# A nanobody against the strand edge and helix of a DUF503 protein

This site on a DUF503 domain-containing protein poses a mixed chemical problem. A strand edge presents backbone hydrogen-bonding groups among valine and leucine side chains, while the neighbouring helix carries a row of carboxylates. A binder has to cover the nonpolar surface and also compensate any polar group it takes out of water.

Target sequence: MHIGTLTIVLYLHDTESLKDKRQIIKSLIETTRNKFNISIAEIDDLDKWRKATLGVACVANEVAHVNRVLDKVLDVIESNPAVDVGEVALEML

Starting nanobody (VHH): EVQLVESGGGVVQPGRSLRLSCAASGFTISDYLMHWVRQAPGKGLEWIGWISLSGRTNYNPSLKSLVTISRDDSTNTLYLQMNSLRAEDTAIYYCARSVAVSLRSYSSYWGKGTLVTVSS

This is the structural model for those sequences.
């Protein structure tokens, strides 16, 4: 059993309220969860209008598969025009 | 044993370019997300950028026009190209596997660093 995590810092440059940020992040999480068999949530910066930190977890029977899934999740999040991806960490547990 | 060894540092004149290398052993570099990070004298760690498994890159916005990250899978080596170097680019430069500097979580492997000094 292999468990991998992806931690993603996101910047939101055009939000004007915490409500605006939360709508964008909720939509991003829902669309990403629908595309992949993963767990995903906002895990930090919850009170910030212009920043969010997402956590993603994936379980599989091969390290290479976990790494490829998490890389594709990152690619999908990078493609969302409402956010800019900053720092990331991809780790095997 | 996982190892990362940076090289290519030294003293350079302002305005010059420099390419740093990071030789990886004990793992296949294209299977992991790889980073460059630097630490200027008396400063904290500053994220430079990352390269993904498929070769997509992302950079610190303050450095984006000055740096390029690349990877040679045949030699298992990561590169950092730096252009138009300035005195403020004087730092120890590190490569790392799976780093999140702003999150203060360092569960990845680091090299020992290579010193770049930009001085006239």
């Amino acid at each position: 059993m292999h468990i991998g995590t992806l931690t993603i810092v996101l910047y939101l440059h055009d939000t004007e309220s915490l409500k605006d940020k939360r709508q964008i992040i909720k939509s991003l999480i829902e669309t990403t969860r629908n595309k992949f068999n993963i767990s995903i949530a906002e895990i930090d910066d919850l009170d910030k209008w212009r920043k969010a930190t997402l956590g993603v977890a994936c379980v599989a029977n091969e390290v290479a598969h976990v790494n490829r899934v998490l890389d594709k999740v990152l690619d999908v999040i990078e493609s969302n025009p409402a956010v800019d991806v900053g720092e990331v960490a991809l780790e095997m547990l | 044993e996982v190892q990362l060894v940076e090289s290519g540092g030294g003293v350079v004149q302002p305005g010059r370019s420099l390419r740093l290398s990071c030789a990886a052993s004990g793992f296949t570099i294209s299977d992991y997300l790889m980073h460059w990070v630097r630490q200027a004298p008396g400063k904290g760690l500053e994220w430079i950028g990352w390269i993904s498994l498929s070769g997509r890159t992302n950079y610190n916005p303050s450095l984006k026009s000055l740096v390029t990250i690349s990877r040679d899978d045949s030699t298992n080596t990561l590169y950092l190209q730096m252009n138009s170097l300035r005195a403020e680019d004087t730092a120890i430069y590190y490569c790392a596997r799976s780093v999140a500097v702003s999150l203060r979580s360092y569960s990845s492997y680091w090299g020992k660093g290579t010193l770049v000094t930009v001085s006239s």

Every structure and binding outcome here is computed, not measured. Numbering runs sequentially along each chain and follows no antibody scheme.

In the starting model, binder Leu33, His35, Trp47 and Trp50 lie against the target strand from Gly86 to Leu90. The binder's CDR2 meets the target helix between Asn67 and Glu78, and its CDR3 reaches across the sheet to target Thr7.

## CDR3 on the sheet

The way I read the prediction, Ala100Val in CDR3 is a gain for binding. Alanine only grazes target Glu87, Val88 and Ala89, whereas valine settles against Thr7, Glu87 and Ala89, probably filling space over the sheet with its extra methyl groups. Binder Asn58 adds a hydrogen bond to the backbone of target Gly86, and binder Trp50 loses contact with target Glu78. This variant becomes the running best.

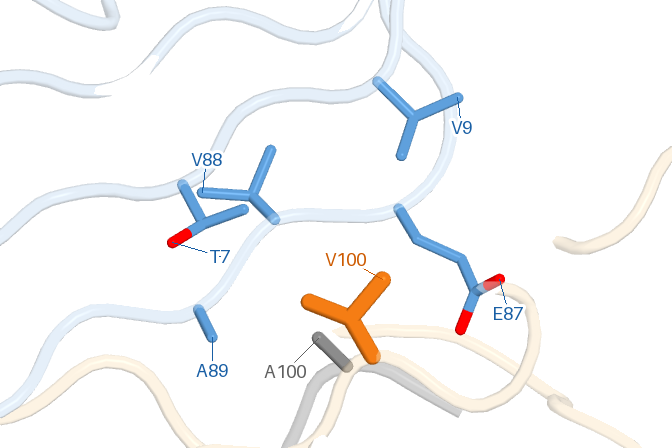
Ala100Val near target Thr7, Glu87 and Ala89, with the old side chain gray, the new one orange and target residues blue. These views use one predicted model apiece and draw its polar contacts as dashes; only those that persist from model to model count as bonds in the text.

Under the Ser98Gly variant, interaction with the target is predicted to be favoured. The serine's hydrogen bond to the backbone of target Leu90 gives way to one directly between the two backbones, suggesting that losing the side chain lets CDR3 sit better along the strand. The backbone of binder Ser107 also bonds to target Glu91, and binder Leu33 and Leu103 pick up packing against target Leu90 and Thr7, respectively. Gly98 is carried forward.

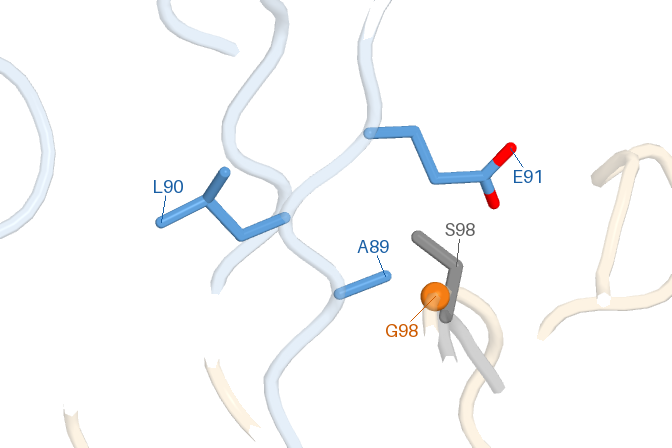
Ser98Gly beside target Ala89, Leu90 and Glu91.

Against the running best, Val99Thr, Val100Ile and Leu103Ser together are predicted to make the nanobody a better binder. Binder position 99 stays at the margin of the interface. Ile100 covers target Thr7 as well as Glu87, Val88 and Ala89, while Ser103 gives up the leucine's contact with Thr7, and binder Ser102 loses its hydrogen bonds to target Glu87. Fuller packing by isoleucine may outweigh those losses, but no substitution can be credited separately. All three enter the running best.

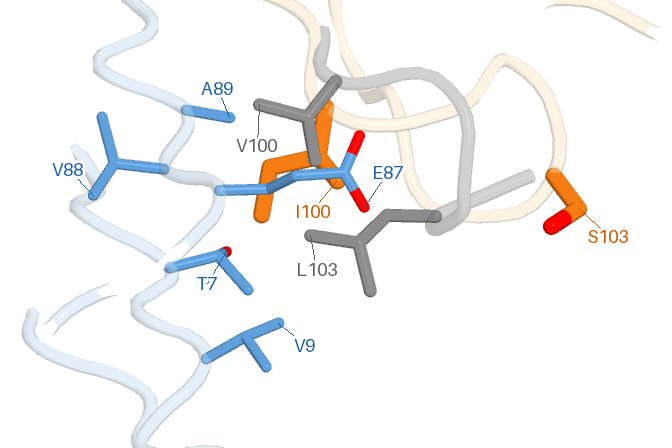
Val100Ile and Leu103Ser with target Thr7, Val9 and Glu87 to Ala89.

Judged against the running best, Ile100Tyr confers diminished predicted binding. Tyrosine still rests on target Glu87 and Ala89 but loses Thr7 and Val88, and the backbone of binder Ser54 no longer bonds to target Asp71. A branched aliphatic group seems to fit this patch better than a long, flat ring. Ile100 stays.

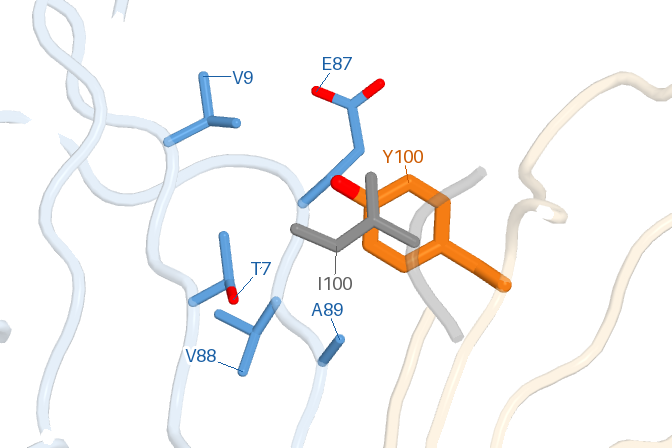
Ile100Tyr over target Thr7, Glu87, Val88 and Ala89.

## The acidic helix and the neighbouring strand edge

Carrying Arg56Leu in CDR2, the binder is expected to bind far worse than the running best. Arginine forms salt bridges with target Asp71, Asp75 and Glu78, lies against the latter two, and hydrogen-bonds to the Asp71 backbone. Leucine retains only packing against Glu78. Binder Ser52, Leu53 and Ser54 gain hydrogen bonds to target Asp71, but these neutral groups apparently cannot replace a positive charge among clustered acids. Arg56 is retained.

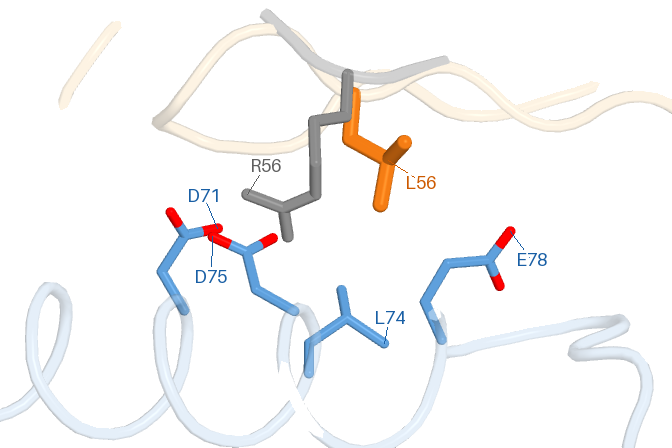
Arg56Leu facing target Asp71, Leu74, Asp75 and Glu78.

The modelled effect of Gly98Ser on binding is detrimental. The restored serine hydrogen-bonds to the backbone of target Leu90 and touches Glu91, but the direct pairing of backbones disappears, as does the bond from binder Ser54 to target Asp71. Glycine is thus preferred in two different CDR3 sequences, plausibly because it allows that pairing, and it is kept.

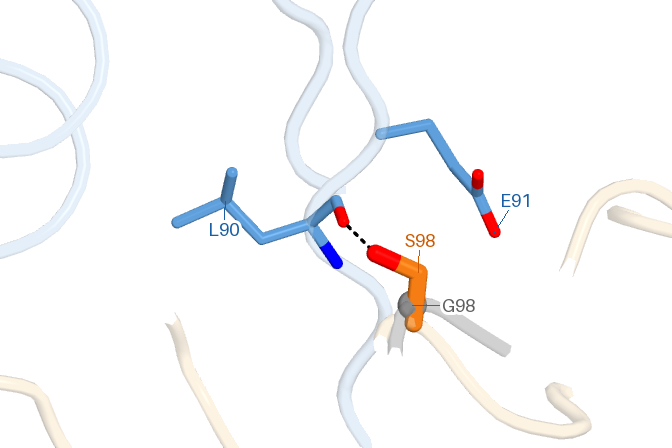
Gly98Ser next to target Leu90 and Glu91.

As I read the model, Tyr32Val in CDR1 is a large loss for binding. Tyrosine only brushes target Val63, Asn67 and Met92, and valine makes no lasting contact. More changes nearby: binder Leu33 and Gly98 both lose their hold on target Leu90. Binder Ser54 trades its backbone bond to target Asp71 for a side-chain one, and binder Ser102 regains bonds to target Glu87. The ring may therefore support the surrounding loops. Tyr32 stays.

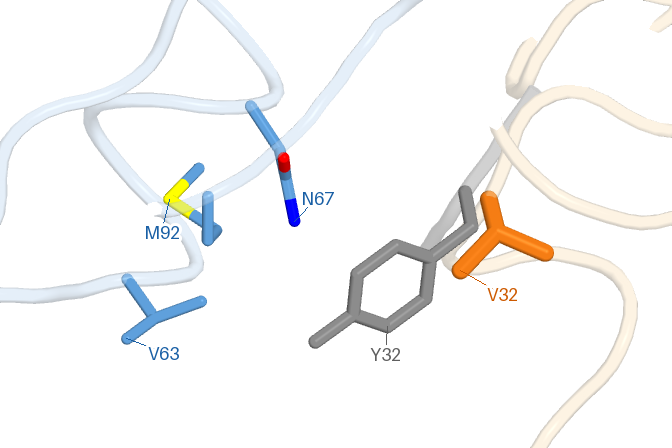
Tyr32Val near target Val63, Asn67 and Met92.

Under the variant combining Arg56His, Ile100Val and Arg104Gln, interaction is predicted to be strongly disfavoured. His56 touches and hydrogen-bonds to target Glu78 but forms no salt bridges. Val100 merely skims target Glu87 and Val88, and Gln104 loses the arginine's packing and salt bridge with target Asp44. Binder Thr99 gains contact with target Glu91. Charge pairing and packing recede together, so the loss cannot be apportioned, and none of the substitutions is kept.

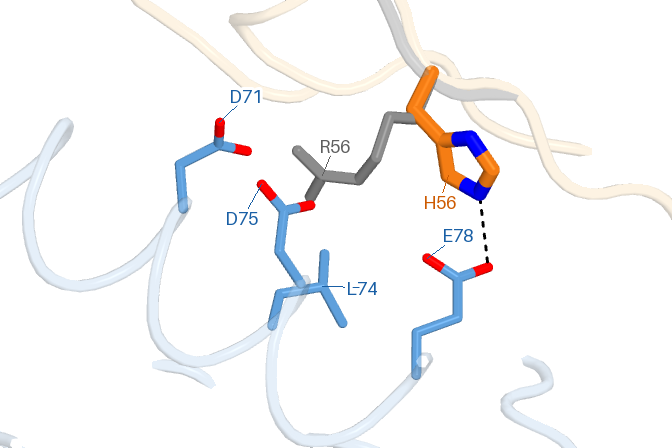
Arg56His with target Asp71, Asp75 and Glu78.

Against the running best, Arg56Asn, Ile100Thr and Val101Thr are predicted to leave a much poorer binder. Asn56 reduces the arginine's network to a hydrogen bond with target Asp75. Thr100 bonds to target Glu87 in place of the isoleucine's broad packing, and Thr101 loses the valine's faint contact with that glutamate. The backbone of binder Leu53 gains a bond to target Asp71. Lost charge and lost nonpolar coverage could both contribute, and the variant is set aside.

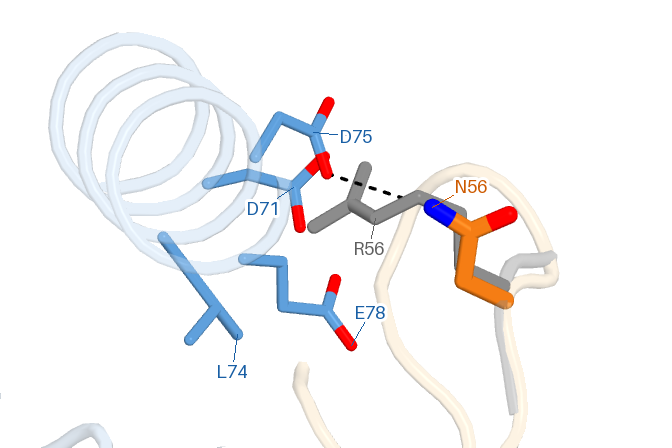
Arg56Asn alongside target Asp71, Asp75 and Glu78.

Judged against the running best, the combination of Tyr32Ser, Arg56Thr and Ser107His confers greatly diminished binding in the model. Ser32 has no stable target contact, and Thr56 hardly reaches target Asp75 and Glu78. His107 exchanges a backbone bond to target Glu91 for a bond to the Met92 backbone and packing against Leu93. Binder Leu53 and Ser54 gain bonds to target Asp71, but binder Gly98 unpairs from target Leu90. Earlier variants make positions 32 and 56 the likely causes, leaving the effect of His107 unknown. The running best is unchanged.

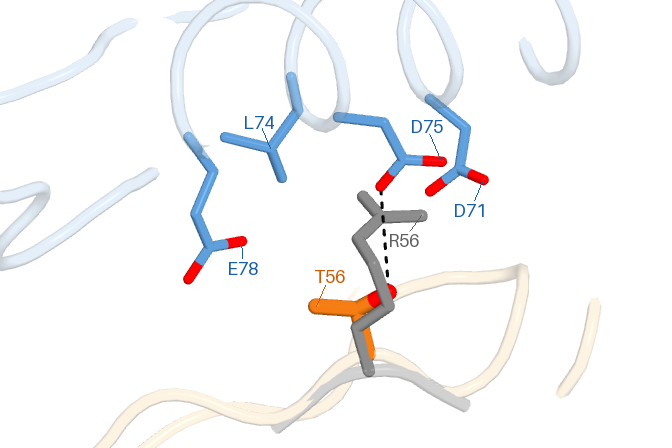
Arg56Thr opposite target Asp71, Asp75 and Glu78.

## Where helix and strand meet

Carrying Asn58His in CDR2, the binder is predicted to bind worse than the running best. Asparagine hydrogen-bonds to the backbone of target Val85, whereas histidine simply leans on that residue. In the binder's CDR3, Val101 gains a backbone bond to target Glu87 and Ser105 loses its bond to target Glu91. The small amide probably matches the exposed backbone better than the ring does, and Asn58 remains.

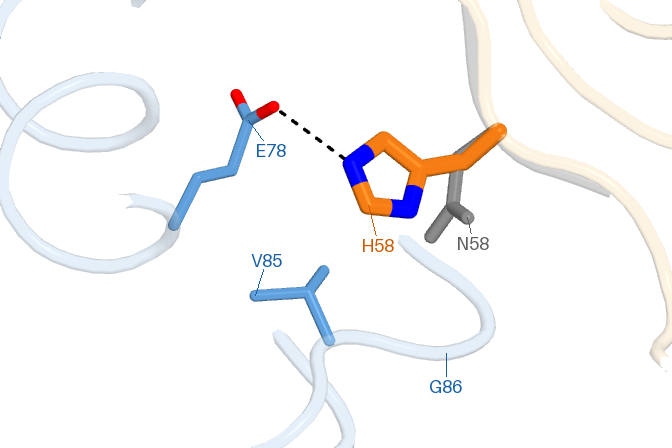
Asn58His near target Glu78, Val85 and Gly86.

The computed effect of Leu53Phe on binding is severely detrimental. This CDR2 leucine lies against target Asn67 and Asp71 on the helix. With phenylalanine, the binder cannot be placed reliably, so there are no new contacts to interpret. A larger, rigid ring may not fit, though that is conjecture. Leu53 is kept.

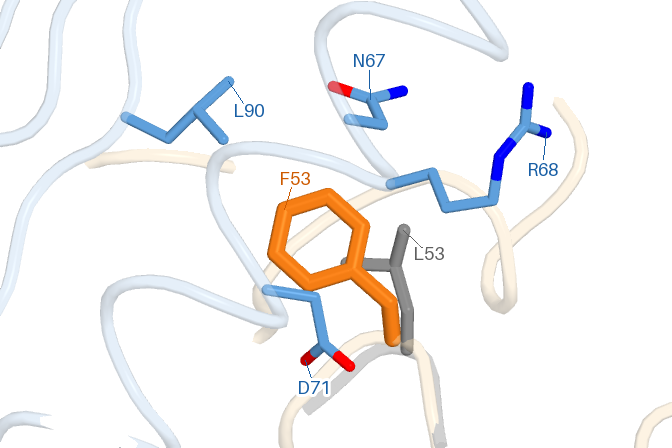
Leu53Phe with target Asn67, Arg68, Asp71 and Leu90.

To my reading, Leu33Phe in CDR1 is a predicted loss for binding. Leucine sits on target Val88 and Leu90. Phenylalanine keeps Leu90 and extends to Asn67, Leu70, Asp71 and Leu74 on the target helix, with a backbone bond to Asn67. The binder shifts, bringing its Tyr32 onto target Val63, Ala64 and Asn67. Meanwhile, binder Asp31 loses its bond to target Asn67, and binder His35 and Trp47 lose packing against target Val88 and Gly86, respectively. The added helix contact seems to come at the expense of seating on the strand. Leu33 stays.

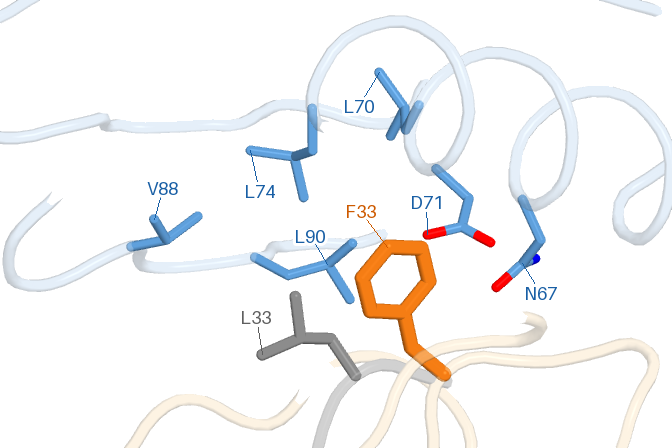
Leu33Phe among target Asn67, Leu70, Leu74, Val88 and Leu90.

## CDR2 around target Asp71

Under the Ser54Val variant, interaction with the target is expected to be heavily disfavoured. Serine's backbone hydrogen-bonds to target Asp71, which valine scarcely contacts. Binder Ser105 also loses its bond to target Glu91, while binder Val101 gains a backbone bond to target Glu87. Valine has the same backbone donor, so its branched side chain may be crowding the loop or altering its shape. Ser54 is retained.

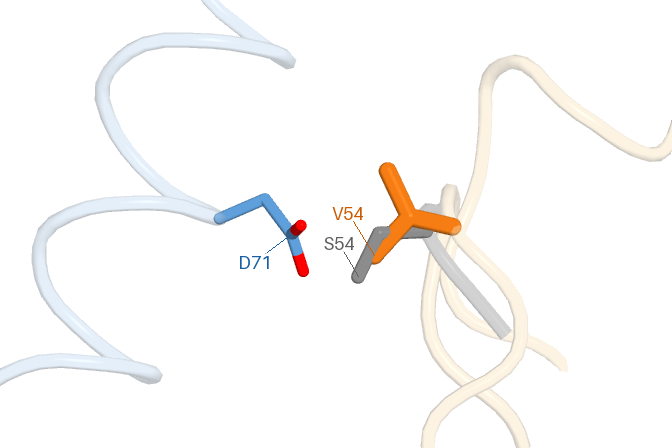
Ser54Val beside target Asp71.

Against the running best, Arg56Asn alone is predicted to yield a far poorer binder. A hydrogen bond to target Asp75 replaces the salt bridges to Asp71, Asp75 and Glu78, and contacts elsewhere are unchanged. This substitution is therefore enough for a large loss without the threonines that accompanied it earlier. Polarity alone appears insufficient without arginine's charge and reach, and Arg56 stays.

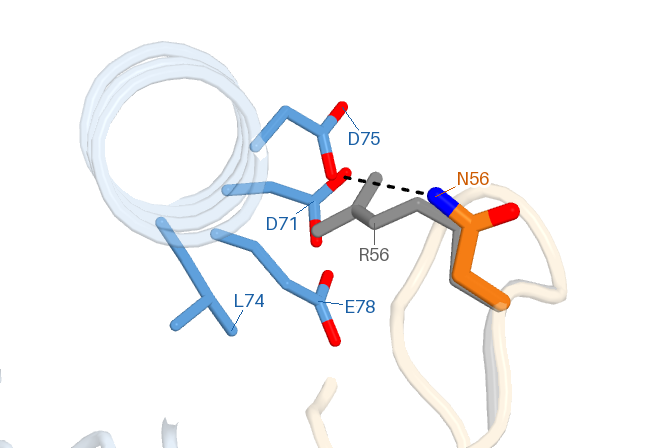
Arg56Asn facing target Asp71, Leu74, Asp75 and Glu78.

Judged against the running best, Leu53His confers sharply diminished predicted binding. Where leucine nestles against target Asn67 and Asp71, histidine gives no dependable model of the complex. Contacts cannot explain the result, although a polar ring evidently fares poorly here, as the nonpolar one does. The substitution is dropped.

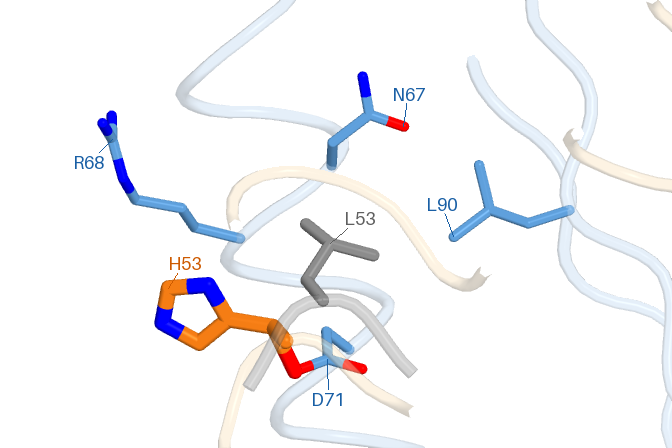
Leu53His near target Asn67, Arg68 and Asp71.

## Around target Asn67 and the C-terminus

Carrying Tyr32Leu, the binder is modelled as binding far worse than the running best. Of the tyrosine's light contacts, leucine keeps only target Asn67. Binder Leu33 comes off target Leu90, and binder His35 off target Val88. Binder Ser54 switches from backbone to side chain in bonding target Asp71, and binder Val101 gains a backbone bond to target Glu87. As with valine, the neighbours are disturbed, which suggests a supporting role that aliphatic bulk does not fill. Tyr32 remains.

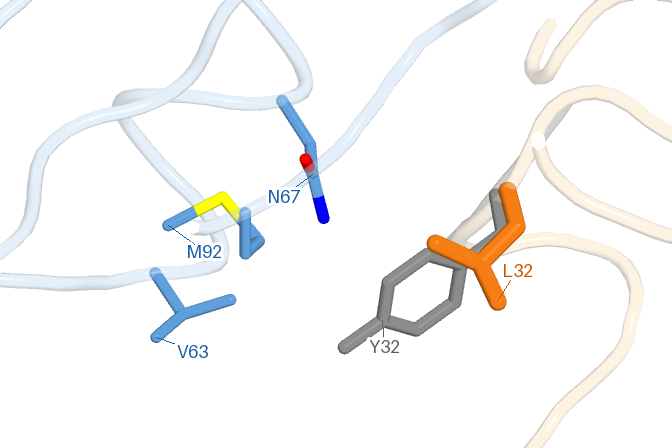
Tyr32Leu with target Val63, Asn67 and Met92.

The predicted effect of Leu53Arg on binding is strongly detrimental. Arginine could in principle pair with target Asp71, which leucine touches along with Asn67, but no trustworthy bound arrangement emerges. Repulsion from target Arg68 is possible, though a need for leucine's compact aliphatic shape would better account for all three replacements. Leu53 is kept.

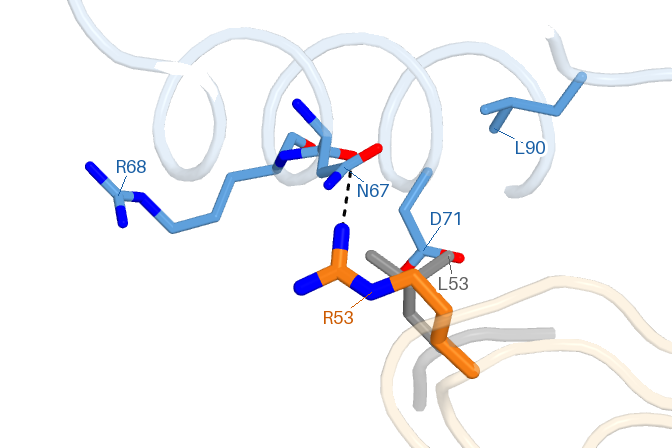
Leu53Arg beside target Asn67, Arg68 and Asp71.

The way I see the prediction, Tyr106Lys in CDR3 is essentially a non-event for binding. Tyrosine rests on target Leu93 and bonds through its backbone to Glu91, while lysine holds no persistent contact. Binder Ser107 gains packing against target Glu91, and binder Asn58 a bond to the backbone of target Gly86. These may compensate, or the tyrosine's contacts may contribute little. The running best keeps Tyr106.

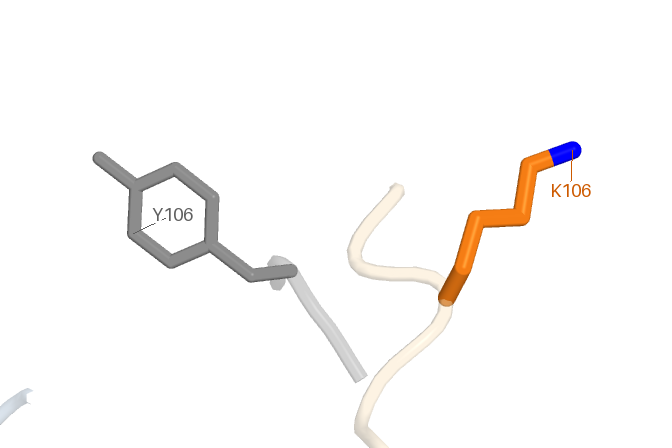
Tyr106Lys, with the old binder laid onto the new pose and no target residue close enough to draw.

## The interface as a whole

The best design overall carries Ser98Gly, Val99Thr, Ala100Ile and Leu103Ser. It is predicted to bind far better than the starting nanobody, and its interface is modelled with confidence.

Final sequence: EVQLVESGGGVVQPGRSLRLSCAASGFTISDYLMHWVRQAPGKGLEWIGWISLSGRTNYNPSLKSLVTISRDDSTNTLYLQMNSLRAEDTAIYYCARGTIVSSRSYSSYWGKGTLVTVSS

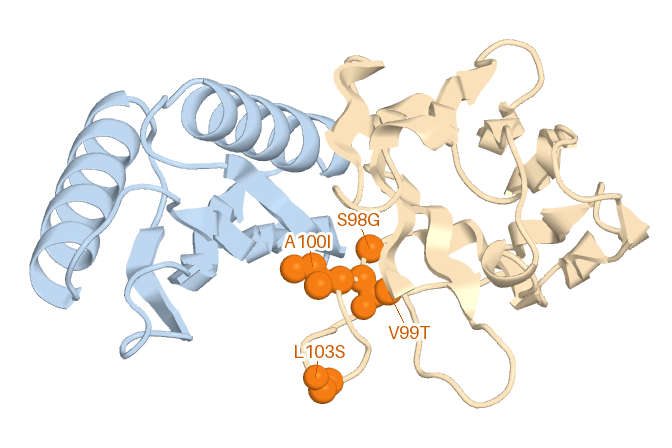
The final complex, with the target pale blue, the binder pale orange and side chains that differ from the start as orange spheres.

On the target helix, the predictions favour a long, positively charged side chain at binder position 56, where arginine spans target Asp71, Asp75 and Glu78. They also favour leucine at binder position 53, and a small serine at 54 whose backbone can meet target Asp71. Shorter, neutral residues at 56, rings or arginine at 53, and valine at 54 all accompany large predicted losses.

On the sheet, they favour glycine at binder position 98 for backbone pairing with target Leu90, asparagine at 58 for the backbone of target Val85, and a branched aliphatic residue at 100 over target Thr7 and Glu87 to Ala89. Binder Leu33 covers target Val88 and Leu90, apparently supported by binder Tyr32, which is worth preserving despite its slight direct contact. Binder His35, Trp47 and Trp50 complete this surface but are untested, while position 106 tolerates lysine. Introducing rings at binder positions 33, 58 or 100 is best avoided: each one tried displaces an existing contact with the strand and lowers predicted binding.